# Nanobody design against a bacterial metallo-beta-lactamase domain protein

The target is a bacterial metallo-beta-lactamase domain-containing protein.

Target sequence: MLKVPHHGSSNNLEVDFFERITADHYVFSGDGEHGNPERESLEMLFKARGKAKFQIHLTYPIDEIDVARAADWKKEQVKEQKRKAAGSKKAPRPNWSPANQSLAAFFNAQKLAGGQKICISDPAKPHVIDLLDPLGY

Starting nanobody, numbered sequentially rather than by an antibody scheme: QVQLQESGGGLVQPGGSLRLSCAASGFMTMKLRKRWYRQAPGEEREFVAFIYKMDLGNNYADSVKGRFTISRDNGKNTLYLQMNSLKPEDTAVYFCVARWKMKKGSWGQGTQVTVSS

Predicted structure:
């Protein structure tokens, strides 16, 4: 079981990471408050592993993650707009669009290969991550 | 440890309104992630509403969007659910849940809402 780092924002480096370090279970423990997990990191995981067998575990309900990610996205966009107004040559990020930026839309669009599974925490149901509580996860 | 107490349930006619409250007390109550669930007889618990920090974002089940509003009181560790345009299918026991990070959440005892003519 691999706990995926929160700060993996570099695209090419993230693909190399997943290619070199493989696991049967990937745990994404980000709650969205700082924008993590990033959709790009999940895209790189699927690109690196292809049709291999693995499971993804989100430790928060996906709606909680995406609401927090959207709030962070808007906050960062405002900062980028201010930098542009002050002379930055970088374009601000686009408006948050659930279809283009949400993890929920990304996972709904995935066509999982045999042996692949996406496990999302639900406070009302048992989850494999709940069995890790005694171990301090 | 967090203690949760729901209140505000009752019997109401279709089209009516109710306001549910969930009082939270205990350790780090202001930092807890809070949400509402409900359970109709013979059904599994279903998600109703979630609030992410005060004005930063909310989420609702499709079945209640536009009719229910989740909110919280700045000074009183209280979570609210304003329920308008109530329908018979909203009849359920309503629970609030509070969770800090990945820890299994604390549940209240629930409050009964019955929508019947």
């Amino acid at each position: 079981m691999l706990k995926v780092p929160h700060h993996g924002s570099s695209n090419n480096l993230e693909v190399d990471f997943f290619e070199r370090i493989t696991a049967d279970h990937y745990v994404f423990s980000g709650d969205g408050e700082h924008g993590n997990p990033e959709r790009e990191s999940l895209e790189m995981l699927f690109k690196a592993r292809g049709k291999a067998k693995f499971q993804i575990h989100l430790t928060y309900p996906i709606d909680e993650i995406d609401v927090a990610r959207a709030a962070d996205w808007k906050k960062e966009q405002v900062k980028e707009q201010k930098r542009k107004a002050a002379g930055s040559k970088k374009a601000p990020r686009p408006n948050w669009s659930p279809a283009n930026q949400s993890l929920a839309a990304f996972f709904n669009a995935q066509k999982l290969a045999g042996g692949q599974k996406i496990c999302i925490s639900d406070p009302a149901k048992p989850h494999v991550i709940d069995l890790l509580d005694p171990l301090g996860y | 440890q967090v203690q949760l107490q729901e209140s505000g349930g009752g019997l109401v006619q279709p089209g009516g309104s109710l306001r549910l409250s969930c009082a939270a007390s205990g350790f780090m109550t202001m930092k807890l992630r809070k949400r509402w669930y409900r359970q109709a007889p013979g059904e599994e618990r279903e998600f109703v509403a979630f609030i992410y920090k005060m004005d930063l974002g909310n989420n609702y089940a499709d079945s209640v969007k536009g009719r229910f509003t989740i909110s919280r009181d700045n000074g009183k560790n209280t979570l609210y659910l304003q329920m308008n345009s109530l329908k018979p299918e909203d009849t359920a026991v309503y629970f609030c849940v509070a969770r800090w990070k990945m820890k299994k959440g604390s549940w209240g005892q629930g409050t009964q809402v019955t929508v019947s003519s």

All structures and outcomes here are computed predictions, and none has been confirmed by experiment.

## The CDR1 and CDR2 loops

Q: What does R35->Y do in the nanobody's CDR1?

A: The variant ranks lower than the starting design. It trades a positive charge for an aromatic ring, but neither sequence settles into a reliable pose, so contacts cannot explain the difference. R35 stays.

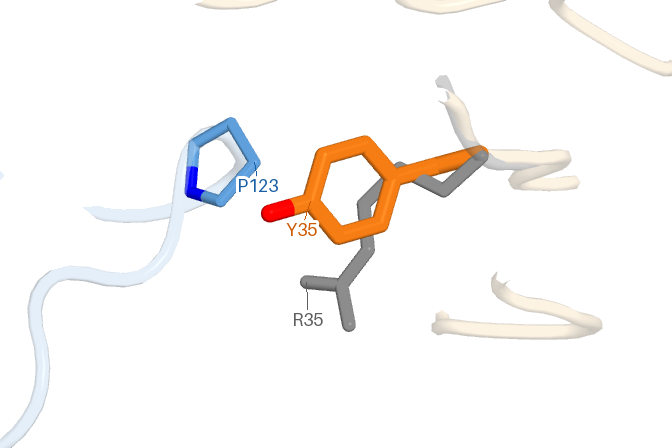
R35->Y near target P123, with the old binder overlaid on the new pose, the old side chain gray, the new one orange and target residues blue. Each close-up shows one of several predicted models, with close polar atoms joined by dashes; the discussion ignores those that don't recur across predictions.

Q: How does Y52->E fare in CDR2?

A: It also scores below the starting design. An acid replaces the ring, and the model still cannot place the nanobody with confidence, leaving no structural explanation.

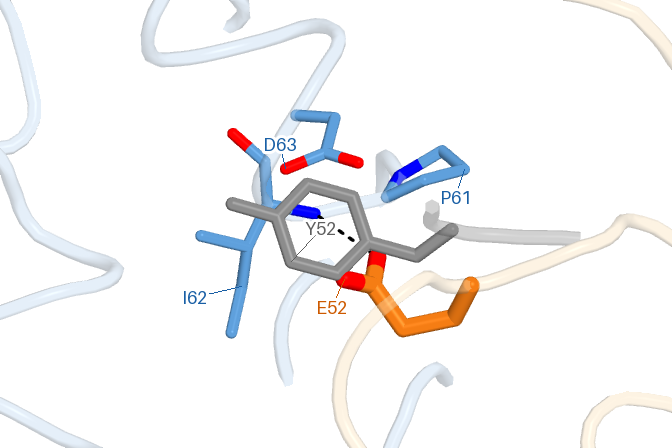
Y52->E with target P61, I62 and D63, the old binder overlaid on the new pose.

Q: And Y52->L, at the same position?

A: This variant is expected to be a stronger binder, and it becomes the current lead. A credible pose now emerges, with L52 resting against V67 and A68 on a target helix. Those small nonpolar side chains plausibly suit leucine better than a bulky tyrosine or a charged glutamate.

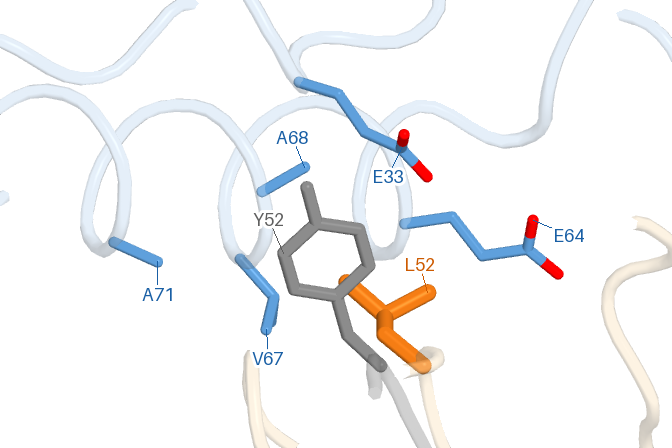
Y52->L with target E33, E64, V67, A68 and A71.

## The CDR2 and CDR3 loops

Q: What happens with F50->N + M102->L, in CDR2 and CDR3 respectively?

A: The pair ranks far lower than the current lead. In the lead, F50 lies across the target's D63, E64 and V67, while M102 touches target T59. The variant has no dependable pose. Replacing a broad ring with a small polar amide could be costly, but this comparison cannot separate the two substitutions.

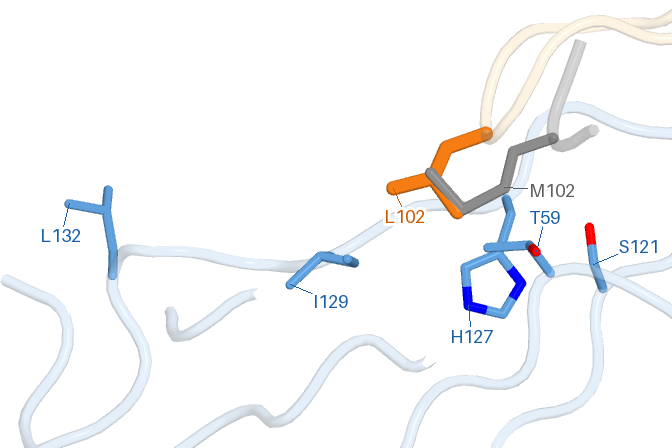
M102->L with target T59, S121, H127, I129 and L132.

Q: What about L52->V in CDR2?

A: The calculation disfavors it. The pose that held L52 against target V67 and A68 becomes uncertain. Valine is nonpolar too, but it is shorter and branches closer to the backbone, so the site seems to require leucine's reach and shape.

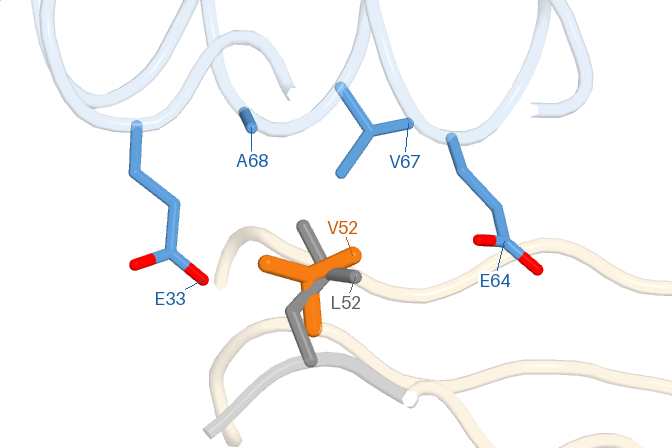
L52->V with target E33, E64, V67 and A68.

Q: How does K53->H + K101->L, spanning CDR2 and CDR3, compare?

A: This variant is expected to be a much weaker binder. In the current lead, K53 forms a salt bridge with target E33, and K101 leans on target Y60 and makes a backbone hydrogen bond with it. With both lysines replaced, the model finds no convincing placement. Histidine is usually uncharged and would be a poor partner for E33, though either substitution could be responsible.

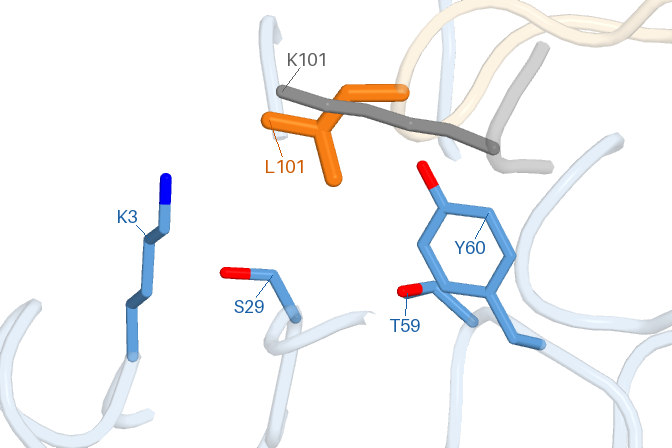
K101->L with target K3, S29, T59 and Y60.

Q: What does G105->Y do in CDR3?

A: It scores far above the current lead and takes its place. Glycine makes no consistent contact, whereas tyrosine hydrogen-bonds to target S121 and lies against P123 in the same loop. Aromatic rings often pair well with proline, which may explain part of the gain.

Other nanobody residues adjust. Framework Y37 also reaches P123, K53 nestles against target E33, and R99 exchanges its hydrogen bond to S121 for one to the target's T59 backbone. K101 loses its backbone bond with Y60.

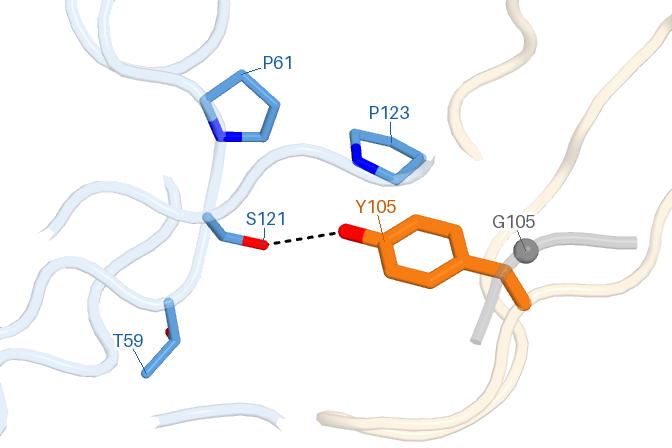
G105->Y with target T59, P61, S121 and P123.

Q: What is the effect of M102->L alone in CDR3?

A: The variant ranks about level with the current lead, which keeps M102. Methionine and leucine both touch target T59 and Y137, so either nonpolar side chain appears adequate. That casts suspicion on F50->N in the earlier pair, although the lead has changed since then.

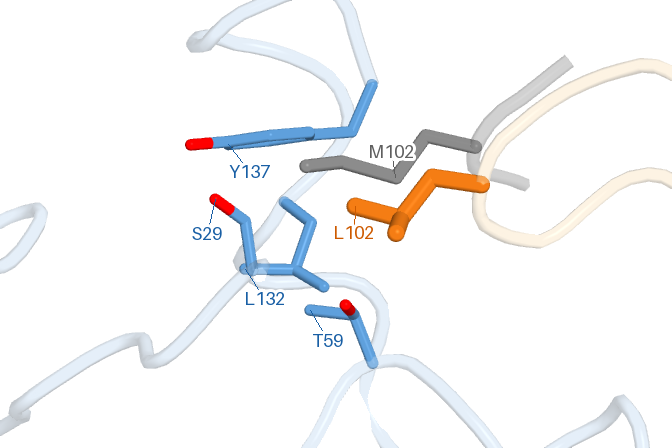
M102->L with target S29, T59, L132 and Y137.

## Charged and aromatic positions across the interface

Q: How does D55->Y fare in CDR2?

A: It ranks lower than the current lead. Neither residue has a lasting contact with the target. Elsewhere, nanobody R35 gains contact with target P61 and a salt bridge to D63, so the contacts do not account for the decline.

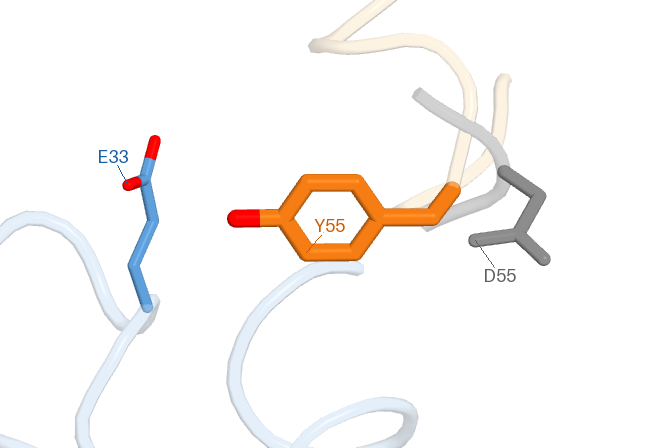
D55->Y with target E33.

Q: What comes of F50->R + L52->K, both in CDR2?

A: The calculation strongly disfavors the pair, and the pose shifts. R50 forms salt bridges with target E33 and E64 and a hydrogen bond to the D31 backbone. K52 touches E33 but also sits near the target's positively charged K75. Nanobody Y37 and F47 move onto E64, while nanobody R33 loses its packing against D31 and E64 and its bond to the D31 backbone.

Neither new residue keeps the hold that F50 and L52 had on target V67. The added salt bridges apparently cannot make up for the lost nonpolar fit and the nearby like charge.

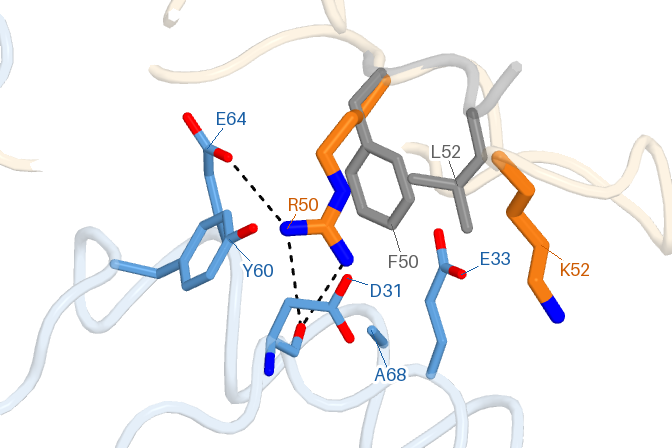
F50->R + L52->K with target D31, E33, Y60, E64 and A68, the old binder overlaid on the new pose.

Q: What about Y105->L in CDR3?

A: The variant is expected to be a weaker binder than the current lead. Leucine still touches target P123 but cannot hydrogen-bond to S121. Nanobody R35 picks up target P61 and D63, and L52 reaches E64, without offsetting the loss. Tyrosine's hydroxyl, its flat ring or both seem to matter.

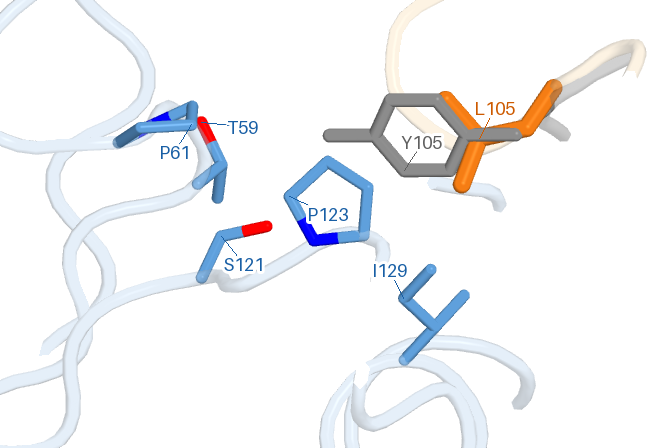
Y105->L with target T59, P61, S121, P123 and I129.

Q: How does F50->V compare in CDR2?

A: It scores far below the current lead. Phenylalanine spans target D63, E64 and V67, and with valine the pose is no longer trustworthy. This single substitution isolates position 50. Since both pairs that replace F50 also fare badly, a large nonpolar surface looks important here.

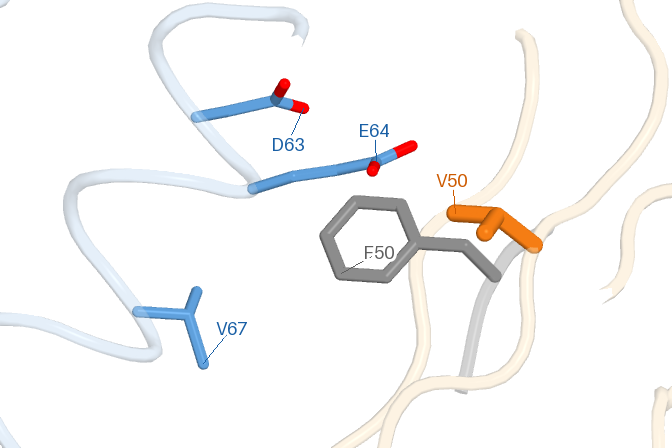
F50->V with target D63, E64 and V67.

Q: What does R33->Q do in the nanobody's CDR1?

A: The variant is disfavored by the calculation. Arginine forms salt bridges with the target's acidic D31, E33 and E64 and hydrogen-bonds to the D31 backbone. Neutral glutamine only grazes target Y60 and E64, so it probably gives up that network for too little in return. Nanobody R35 gains a salt bridge to D63 and L52 meets E64, while L56 leaves target A71.

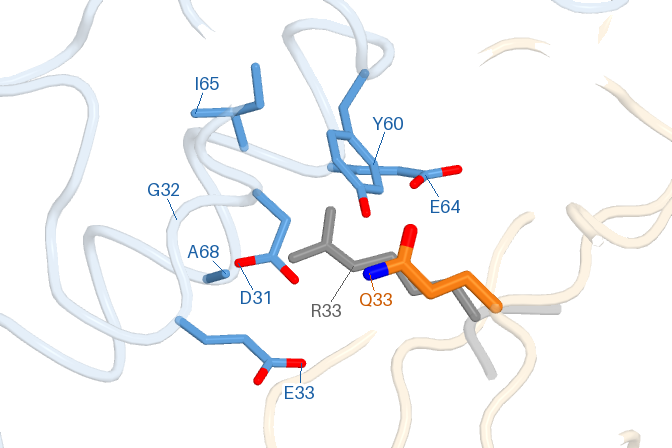
R33->Q with target D31, G32, E33, Y60, E64, I65 and A68.

Q: And R33->N + K103->F, in CDR1 and CDR3?

A: This pair ranks higher and becomes the current lead. N33 gives up arginine's salt bridges but sits against target E64 and hydrogen-bonds to it. K103 had touched target Y137 and D133, forming a salt bridge with the latter. F103 instead settles among target T59, S121, H127 and I129, a largely uncharged patch that plausibly suits a ring.

Nanobody R35 gains target P61 and D63, and L52 gains E64. Meanwhile Y37, L56 and M102 lose touch with target A124, A71 and Y137, respectively. Neither substitution is tested alone, so the credit belongs to the pair.

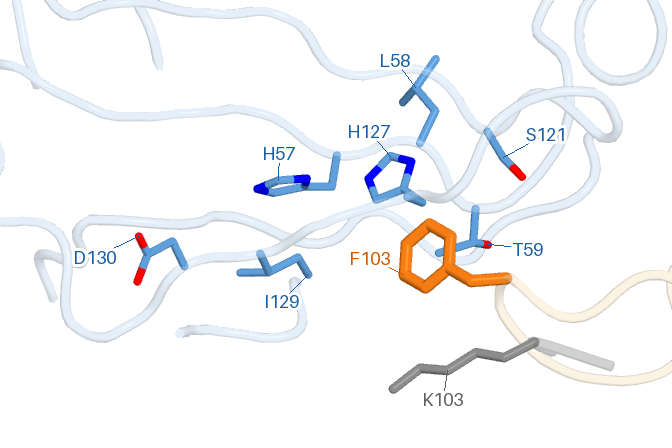
K103->F with target H57, L58, T59, S121, H127, I129 and D130.

Q: What happens with M54->K + R99->K, in CDR2 and CDR3?

A: The ranking is essentially unchanged, and the current lead stays. K54 makes a salt bridge with target E33, where methionine had no regular partner. K99 keeps arginine's bond to the target's T59 backbone and its packing against Y60, but swaps the hydrogen bond with Y60 for another with T59.

Nanobody M102 gains contact with target K3, while N33 packs less against E64 and R35 loses P61 and D63. These gains and losses may simply cancel.

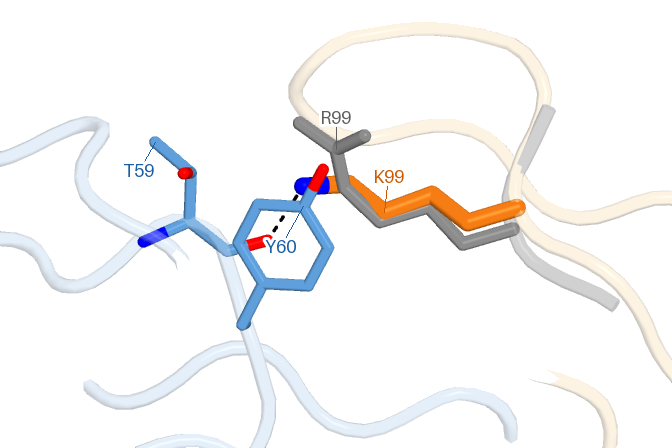
R99->K with target T59 and Y60.

Q: How does K53->R fare in CDR2?

A: It scores about the same as the current lead, so K53 is retained. Both side chains form salt bridges with target D31 and E33. This acidic loop seems to care more about a positive charge than about which residue supplies it.

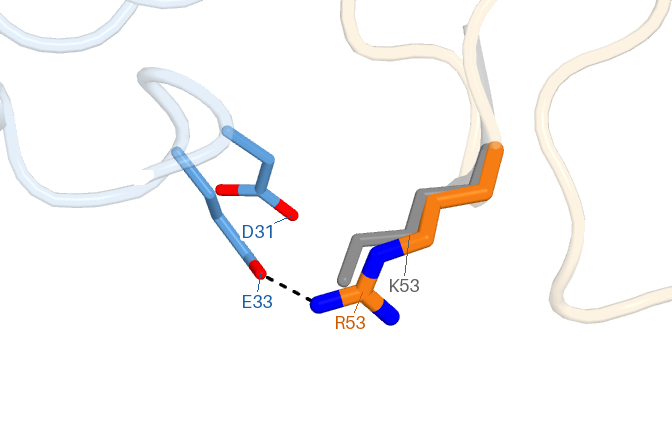
K53->R with target D31 and E33.

## Facing the S121 loop and the V67 helix

Q: What does Y105->L do in CDR3 now that N33 and F103 are present?

A: It again ranks lower than the current lead. Leucine keeps target P123 but loses the hydrogen bond to S121. Nanobody R99 shifts a hydrogen bond from target Y60 to S121, and Y37 gains A124. F103 loses contact with S121, and framework W107 loses its bond to the P123 backbone. The same result in two backgrounds strengthens the case for tyrosine.

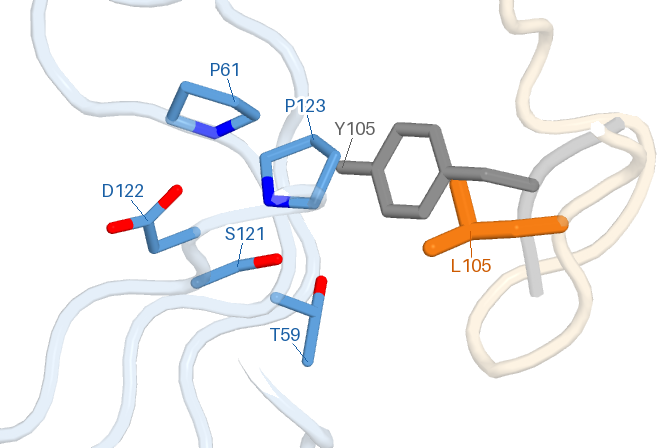
Y105->L with target T59, P61, S121, D122 and P123.

Q: What is the effect of L52->D in CDR2?

A: The variant is expected to be a weaker binder, so L52 stays. Leucine covers target E64, V67 and A68, while aspartate reaches only V67. A short, negative side chain is likely a poor match for a nonpolar patch beside an acid.

Elsewhere, nanobody Y37 gains target A124 and a hydrogen bond to D122. L56 moves from target E33 to A71, and W107 loses its bond to the P123 backbone.

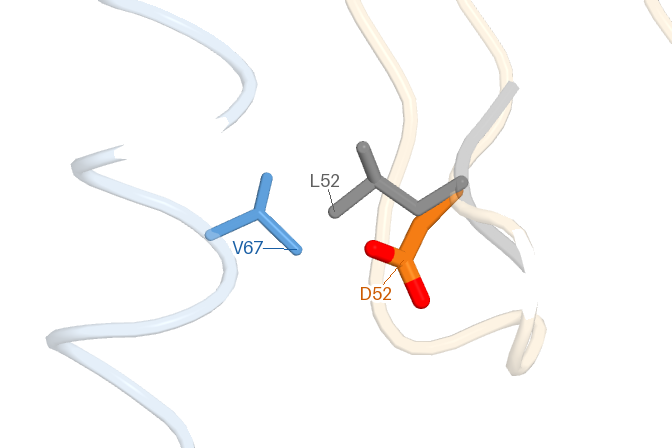
L52->D with target V67, the old binder overlaid on the new pose.

## What the predictions favor at this interface

The best design carries R33->N + Y52->L + K103->F + G105->Y. It ranks far higher than the start and has a confidently predicted interface.

Final nanobody: QVQLQESGGGLVQPGGSLRLSCAASGFMTMKLNKRWYRQAPGEEREFVAFILKMDLGNNYADSVKGRFTISRDNGKNTLYLQMNSLKPEDTAVYFCVARWKMFKYSWGQGTQVTVSS

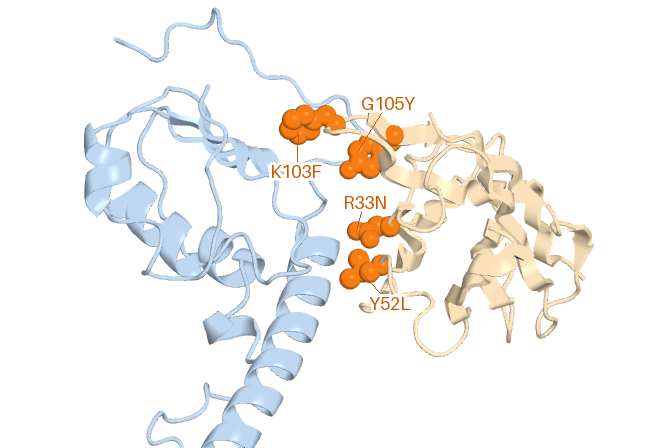
The final complex, with the target pale blue, the binder pale orange and the side chains that differ from the start as orange spheres.

On the target helix carrying E64, V67 and A68, the predictions favor nonpolar side chains of the right size: a broad ring at nanobody position 50 and leucine at 52.

Around target S121 and P123, they favor tyrosine at 105, offering both a ring and a hydrogen bond, with framework Y37 and W107 alongside. F103 covers the neighboring T59, H127 and I129 patch, though it is supported only in combination with N33. Nanobody R99 holds target T59 and Y60, and position 102 accepts methionine or leucine.

The target's acids are best met from particular positions: lysine or arginine at 53 for D31 and E33, R35 for D63 and E64, and N33 hydrogen-bonding to E64.

The calculations argue against shrinking F50, putting charges at 50 and 52, and using valine or tyrosine at 52. They also disfavor leucine at 105, glutamine at 33, tyrosine at 35 or 55, and K53->H + K101->L. Above all, they favor keeping the nonpolar fit on the helix over trading it for extra salt bridges.